The target is a bacterial DUF4065 domain-containing protein. Its binding site spans helices, strands and loops, mixing valines and aromatic rings with charged side chains.

Target sequence: MAVSSAKRVSAKVVSAKAVANKFLEFADKEKKGKQLTNMQLQMLVYIAQGYTLAITDNKLYFEDTLAWRWGPVIVNLYQSLRKYGRSYVTEHLDVGLEEIHLEEDEEKIEIIKEVYKRYGGCSGLQLSNITQKPNTPWSKTWGKGGKRVFVGEKRVVVPSIIDVSIIKDYYLRTLEAEKEAYLLEKR

Starting binder, a helical minibinder of 66 residues: MTKISKKLADELLEFVDKNPGLTDDEKAFIMNLVLERDNGGTIDLTEEEIYEILEEIKKEAEERQQ

Backbone model:
């Protein structure tokens, strides 16, 4: 019985910034040189996590994804891209060796590439709408409300983490629905 | 309801950068304020209350480092 060694590379989960750089690379390679915004990158990176969880049972990036009023958000990625406002992101993010580790994972690279093909042409608003539909991981988490915490004597509300298991389950169903749609179209 | 000023949003980001001992909840609170400002939202806290909370966060973060 052959033992697949490809799964041992999954221990090298990367930052969301490294995944964003890969999307920027794919956009740069388009015939006319496509550009992406902070909002587009937030959504593309999140969707890529979803498909990676569903396909490989492993995380693509290590950061938590939060249920924000305006959709799923990855805090450290948002912070890194905030300087662009609503303008296009013009520079790759500083990630050190993480790009090398990601390049070594052919399966994850193929997933990111396919997400780019399917969603890279969508606006940030379109992607925000897709991720916020009923029964999505965002809407299930958002519907439970934020987390109440105390800081000193003050009670504040913080956004809740979107459970990885909920993300995985959703994208497993998404993959199955895509397979069924393809088979029906061939009939 | 308070609309977060650009000045306060810039200070919030500086606070996160200068205080590496923040918990995930503390960081999420601060970054939620920045996200609300960037998207034209309001917060049910005054700027004075926000500064008071930041002082408590800083104190707690320093105590955790001892």
């Amino acid at each position: 019985m052959a033992v697949s060694s490809a799964k041992r590379v999954s221990a090298k989960v990367v930052s969301a910034k490294a995944v964003a750089n890969k999307f920027l690379e794919f956009a740069d390679k388009e015939k006319k040189g496509k550009q992406l915004t902070n909002m587009q990158l937030q959504m593309l990176v999140y969707i890529a996590q979803g498909y990676t969880l569903a396909i490989t049972d492993n995380k693509l990036y290590f950061e938590d994804t939060l249920a924000w009023r305006w959709g799923p958000v990855i805090v450290n990625l948002y912070q890194s891209l905030r300087k662009y406002g609503r303008s296009y992101v013009t520079e790759h993010l500083d990630v050190g060796l993480e790009e090398i580790h990601l390049e070594e994972d052919e399966e994850k690279i193929e997933i990111i590439k396919e997400v780019y093909k399917r969603y890279g042409g969508c606006s940030g608003l379109q992607l925000s709408n897709i991720t916020q539909k009923p029964n999505t991981p965002w809407s299930k988490t958002w519907g439970k409300g934020g987390k109440r915490v105390f800081v000193g004597e003050k009670r504040v509300v913080v956004p809740s983490i979107i459970d990885v298991s909920i993300i995985k389950d959703y994208y497993l169903r998404t993959l199955e629905a895509e397979k069924e749609a393809y088979l029906l179209e061939k009939r | 309801m308070t609309k977060i000023s650009k000045k306060l949003a810039d200070e919030l980001l500086e606070f996160v950068d200068k205080n590496p001992g923040l918990t995930d909840d503390e960081k999420a609170f601060i970054m939620n304020l920045v996200l609300e400002r960037d998207n034209g939202g309001t917060i049910d806290l005054t700027e004075e209350e926000i500064y008071e909370i930041l002082e408590e966060i800083k104190k707690e973060a320093e105590e955790r480092q001892q």

The binder's second helix lies across the target's Trp68, Val75, Tyr78 and Arg82. Its first helix meets target Gln79 and Arg82, and its third meets the stretch from target Val151 to Lys154. None of these binders has been made or assayed, so all structures and binding effects are predictions. Each variant mutates the baseline, the best binder so far, and is compared with it.

What happens on changing lysine 27 to tyrosine and phenylalanine 29 to histidine? Both sit in the second helix, against target Val75 and Val156, respectively.

Prediction: Computed binding goes down sharply, and the binder can no longer be placed reliably on the target. Lost nonpolar packing may contribute, but neither mutation can be singled out.

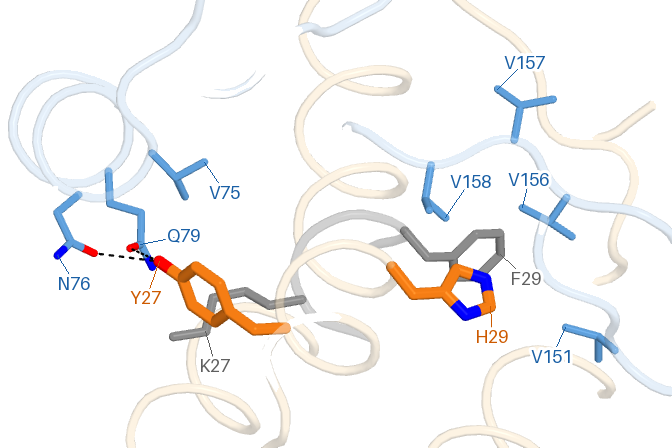
Lysine 27 to tyrosine and phenylalanine 29 to histidine near target Val75 and Val156, with old side chains gray, new ones orange and target residues blue. Throughout, dashed lines are the polar contacts of just the one model drawn; the text goes by what most predictions agree on, which may be fewer bonds.

In the first helix, binder Ala9 only grazes target Arg82. What is the effect of alanine 9 to tyrosine?

Prediction: The modelled interaction gets weaker. The ring gains no real contact, while binder Asp10 and Val34 lose their interactions with target Arg82, and binder Asp17 loses its hydrogen bond to target Gln79. The added bulk may disturb the fit indirectly.

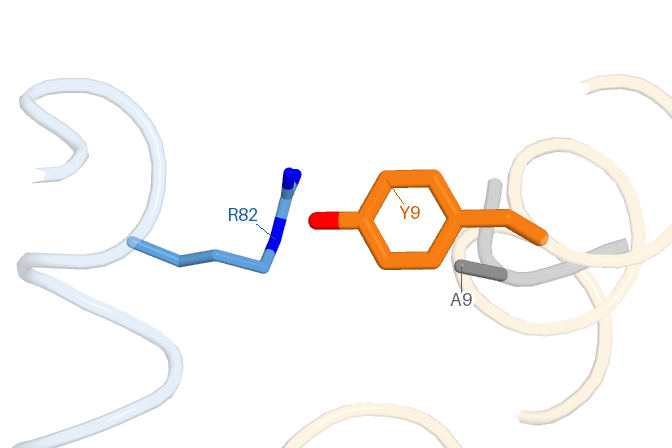
Alanine 9 to tyrosine, beside target Arg82.

Binder Glu36, in the second helix, forms a salt bridge with target Arg69, and binder Ile57, in the third, rests on target Val151. How do glutamate 36 to phenylalanine and isoleucine 57 to glutamine fare together?

Prediction: The pair is computed to be highly unfavorable. Phe36 lies against target Arg69 and Trp70 but cannot form the salt bridge, and Gln57 finds no lasting contact. Either loss could matter.

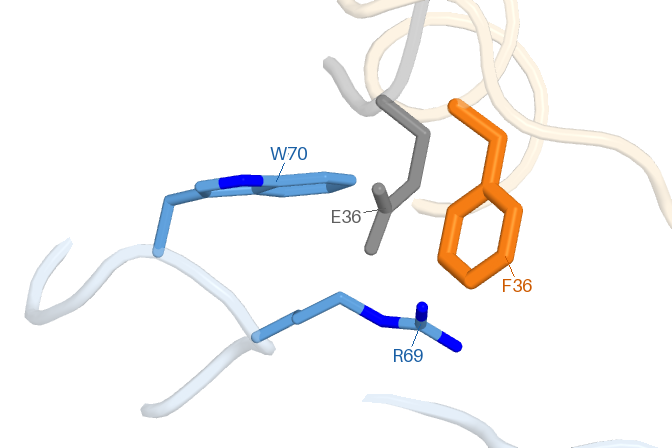
Glutamate 36 to phenylalanine, with target Arg69 and Trp70.

What about glutamate 36 to aspartate, which shortens the acidic side chain paired with target Arg69?

Prediction: Computed binding goes down. Asp36 hydrogen-bonds to target Trp68 and gives up the salt bridge. Negative charge alone seems insufficient, probably because reaching the arginine takes glutamate's extra carbon.

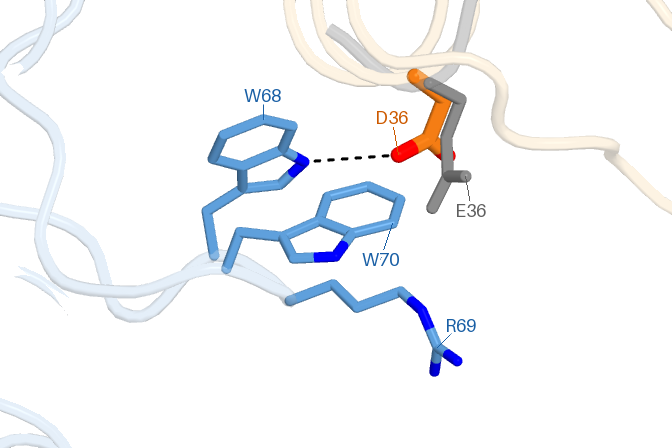
Glutamate 36 to aspartate, with target Trp68, Arg69 and Trp70.

Binder Arg37, in the second helix, holds its positive charge near that of target Arg82. What follows from arginine 37 to tryptophan?

Prediction: The modelled interaction weakens. The like-charge pairing is gone, but Trp37 hardly reaches target Arg82. Contacts shift elsewhere: packing on target Lys154 grows, while binder Asn39 leaves target Trp70 and hydrogen bonds to target Gln79 and Gly152 disappear. These shifts may outweigh any relief from repulsion.

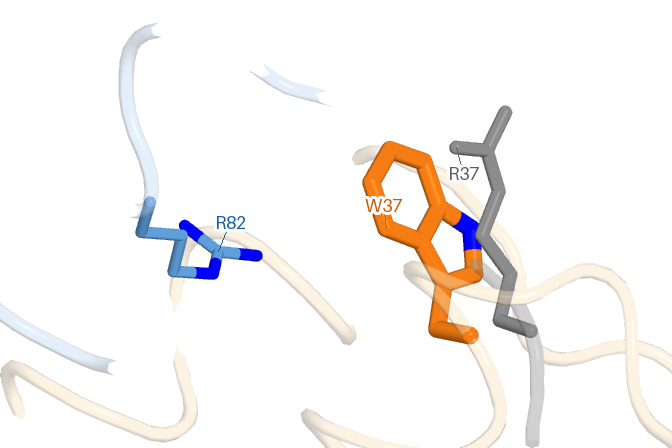
Arginine 37 to tryptophan, beside target Arg82.

In the second helix, Asp25 forms a salt bridge with target Lys147 and touches target Val149, while binder Phe29 rests on target Val156. What do aspartate 25 to glutamate and phenylalanine 29 to leucine do?

Prediction: Together they are computed to be unfavorable. Leu29 contacts target Val156 and Val158, but Glu25 has no stable partner. The lost salt bridge is a plausible cause, though removing the aromatic ring could also contribute.

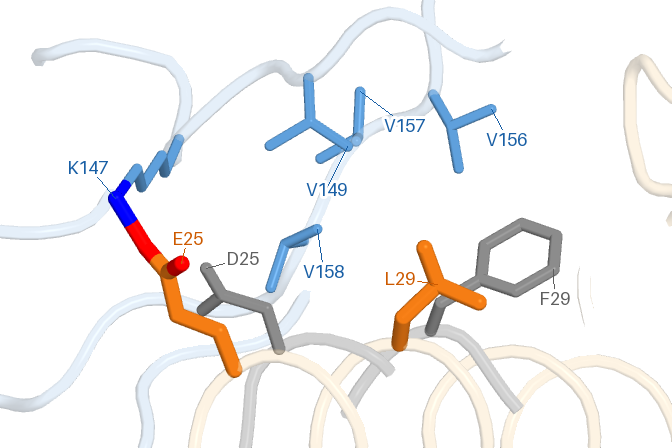
Aspartate 25 to glutamate and phenylalanine 29 to leucine, with target Lys147, Val149, Val156 and Val158.

Binder Ala28, in the second helix, sits just within reach of target Leu66, Val158 and Pro159. How does alanine 28 to isoleucine fare?

Prediction: The modelled interaction gets stronger, and this variant becomes the baseline. Ile28 settles against target Leu66 and Val158, and binder Phe29 gains contact with target Val151. The larger hydrophobic side chain probably fills space that alanine leaves open.

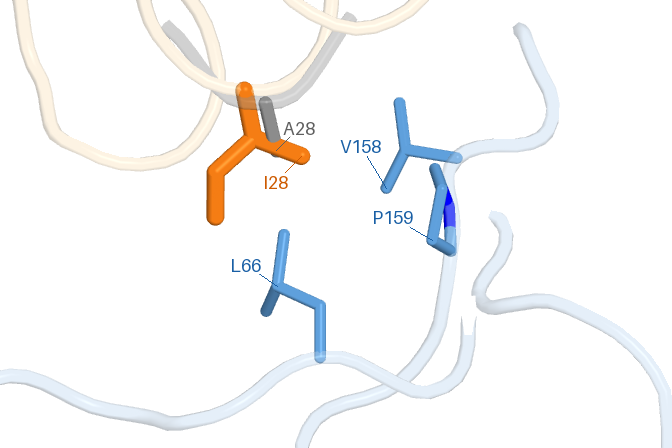
Alanine 28 to isoleucine, with target Leu66, Val158 and Pro159.

What is the effect of aspartate 17 to asparagine, at a first-helix position that hydrogen-bonds to target Gln79?

Prediction: Computed binding is about the same, and the baseline stands. Asn17 keeps the hydrogen bond, suggesting that this contact does not need a charge.

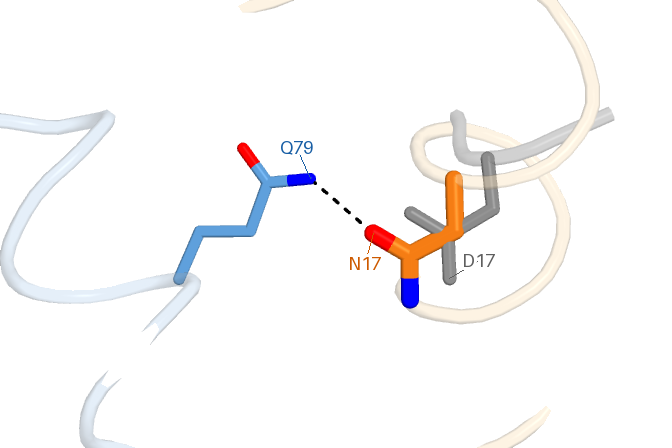
Aspartate 17 to asparagine, beside target Gln79.

Along the second helix, Ile28 touches target Leu66 and Val158, and binder Val34 leans on target Arg82. What happens with isoleucine 28 to glutamine plus valine 34 to alanine?

Prediction: The modelled interaction gets much weaker. Gln28 keeps target Leu66 but not Val158, and Ala34 makes no consistent contact. A polar amide probably suits the hydrophobic patch poorly, and alanine may be too short, but their shares cannot be separated.

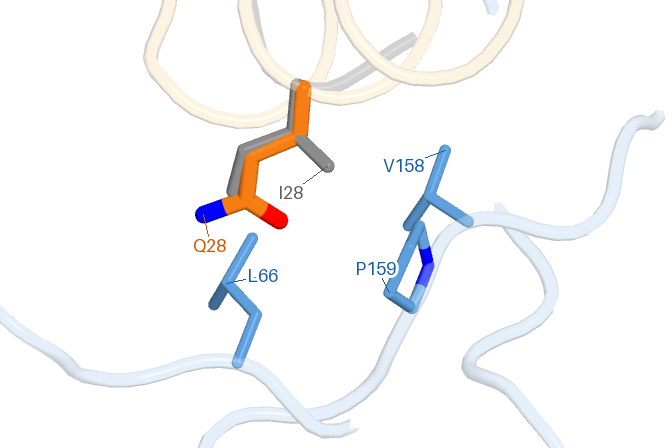
Isoleucine 28 to glutamine, with target Leu66, Val158 and Pro159.

Binder Ala9 skims target Arg82, while Glu56, in the binder's third helix, lies on target Gly152 and Glu153 and hydrogen-bonds to the latter's backbone. What follows from alanine 9 to lysine with glutamate 56 to isoleucine?

Prediction: Computed binding drops steeply, and no dependable bound arrangement emerges. Lysine might repel target Arg82, and isoleucine's side chain cannot hydrogen-bond, but there are no reliable contacts to confirm either explanation.

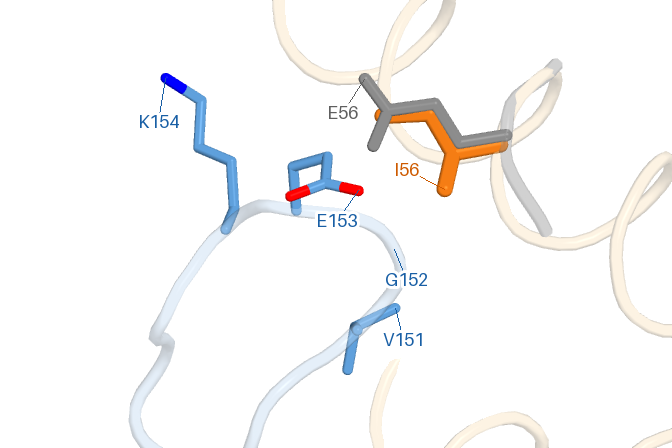
Glutamate 56 to isoleucine, with the variant laid onto the baseline's pose near target Gly152 and Glu153.

How does asparagine 32 to threonine fare, where the second helix meets target Pro159?

Prediction: The modelled interaction is essentially unchanged, so Asn32 stays. Threonine touches the same proline, and either small polar side chain appears adequate.

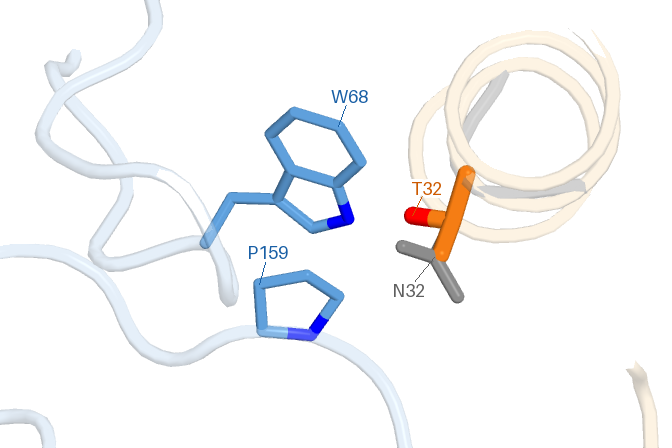
Asparagine 32 to threonine, with target Trp68 and Pro159.

In the baseline's third helix, Glu60 only brushes target Gly152. What does glutamate 60 to aspartate do?

Prediction: Computed binding holds roughly steady, and the mutation is not kept. Asp60 is just as marginal a neighbor of the glycine, so side-chain length probably matters little here.

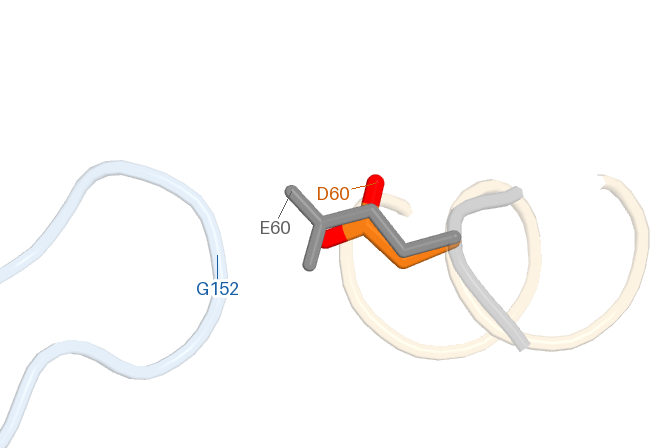
Glutamate 60 to aspartate, beside target Gly152.

Binder Met31 stretches from the second helix across target Val75 and Gln79. What is the effect of methionine 31 to leucine?

Prediction: This mutation is computed to be unfavorable. Leu31 retains target Val75 but loses Gln79, which also loses its hydrogen bond with binder Asp17. Methionine's longer, flexible chain likely follows this surface better than branched leucine does.

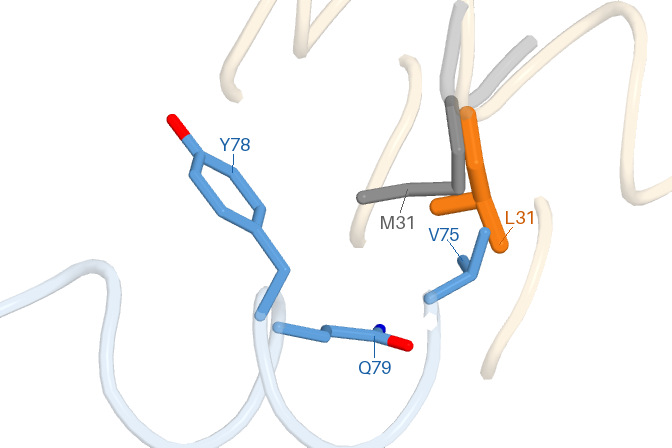
Methionine 31 to leucine, with target Val75, Tyr78 and Gln79.

Binder Leu35, also in the second helix, sits among target Trp68, Val73 and Tyr78. What happens on changing leucine 35 to tyrosine?

Prediction: Computed binding goes up, and Tyr35 joins Ile28 in the baseline. The ring keeps leucine's partners and extends to target Arg69 and Trp70, with a hydrogen bond to the Trp70 backbone. Tyrosine probably suits this aromatic pocket by combining a broad packing surface with a polar tip.

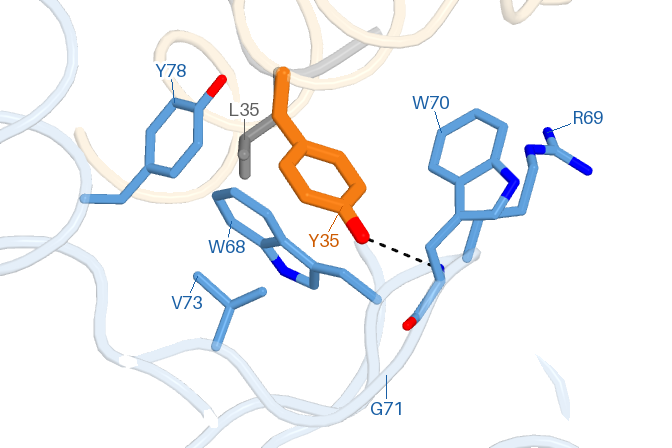
Leucine 35 to tyrosine, with target Trp68, Arg69, Trp70, Val73 and Tyr78.

What follows from valine 16 to threonine, at a first-helix position in faint contact with target Gln79?

Prediction: The mutation is computed to be about neutral, and Val16 stays. Thr16 remains at the fringe. Binder Asp10 and Asp17 lose their polar links to target Arg82 and Gln79, which hints that those links are dispensable in this baseline.

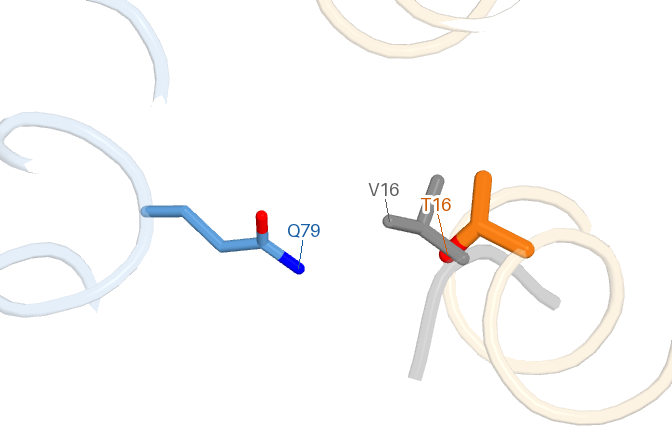
Valine 16 to threonine, beside target Gln79.

In the third helix, Ile57 rests on target Val151, and binder Gln65 has no regular target partner. How do isoleucine 57 to valine and glutamine 65 to glutamate fare together?

Prediction: The modelled interaction gets stronger, and both mutations enter the baseline. Val57 still touches target Val151, and Glu65 remains unengaged. Binder Phe29 regains target Val151, and binder Glu56 hydrogen-bonds to the backbone of target Glu153, despite their like charges. Valine may let the helix settle, or the added negative charge may suit a site rich in lysine and arginine, but the contacts do not reveal which mutation helps.

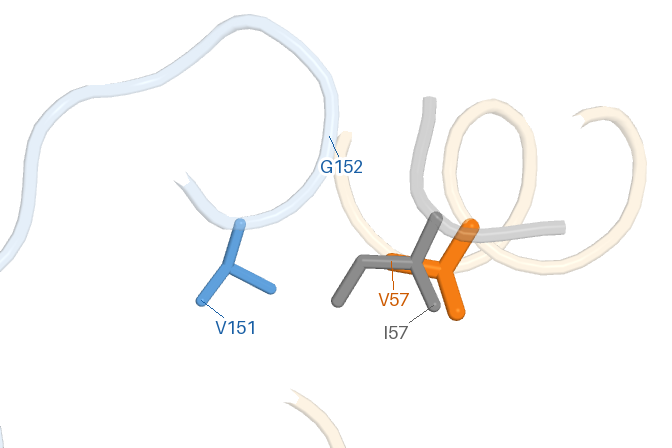
Isoleucine 57 to valine, with target Val151 and Gly152.

This variant is the best overall, with computed binding far above that of the starting binder. It carries alanine 28 to isoleucine, leucine 35 to tyrosine, isoleucine 57 to valine and glutamine 65 to glutamate.

Final binder: MTKISKKLADELLEFVDKNPGLTDDEKIFIMNLVYERDNGGTIDLTEEEIYEILEEVKKEAEEREQ

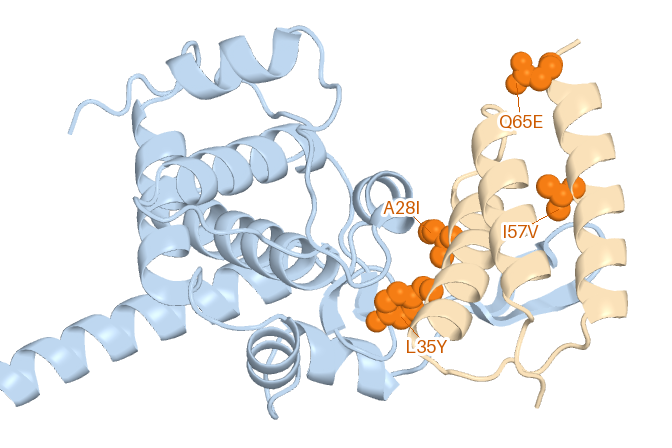
The final complex, with the target pale blue, the binder pale orange and side chains that differ from the start as orange spheres.

The predictions favor an interface carried by the binder's second helix. The clearest preferences are a sizeable hydrophobic residue at position 28 beside target Leu66, and tyrosine at 35 among target Trp68, Trp70 and Tyr78. Reach also appears to matter: methionine is favored over leucine at 31, and glutamate over aspartate at 36, opposite target Arg69.

Evidence from paired mutations is less certain. It favors keeping binder Asp25 for target Lys147, binder Lys27 and Phe29 for the target's valines, and binder Val34 for target Arg82. It also supports a small hydrophobic residue at 57 against target Val151, together with glutamate at 65. Binder positions 16, 17, 32 and 60 tolerate the conservative mutations tried.

The predictions discourage bulky aromatic rings at peripheral binder positions 9 and 37, mutations that give up the salt bridges at 25 and 36, and, more tentatively, polar replacements at 28, 29 and 57, where the target presents a hydrophobic surface.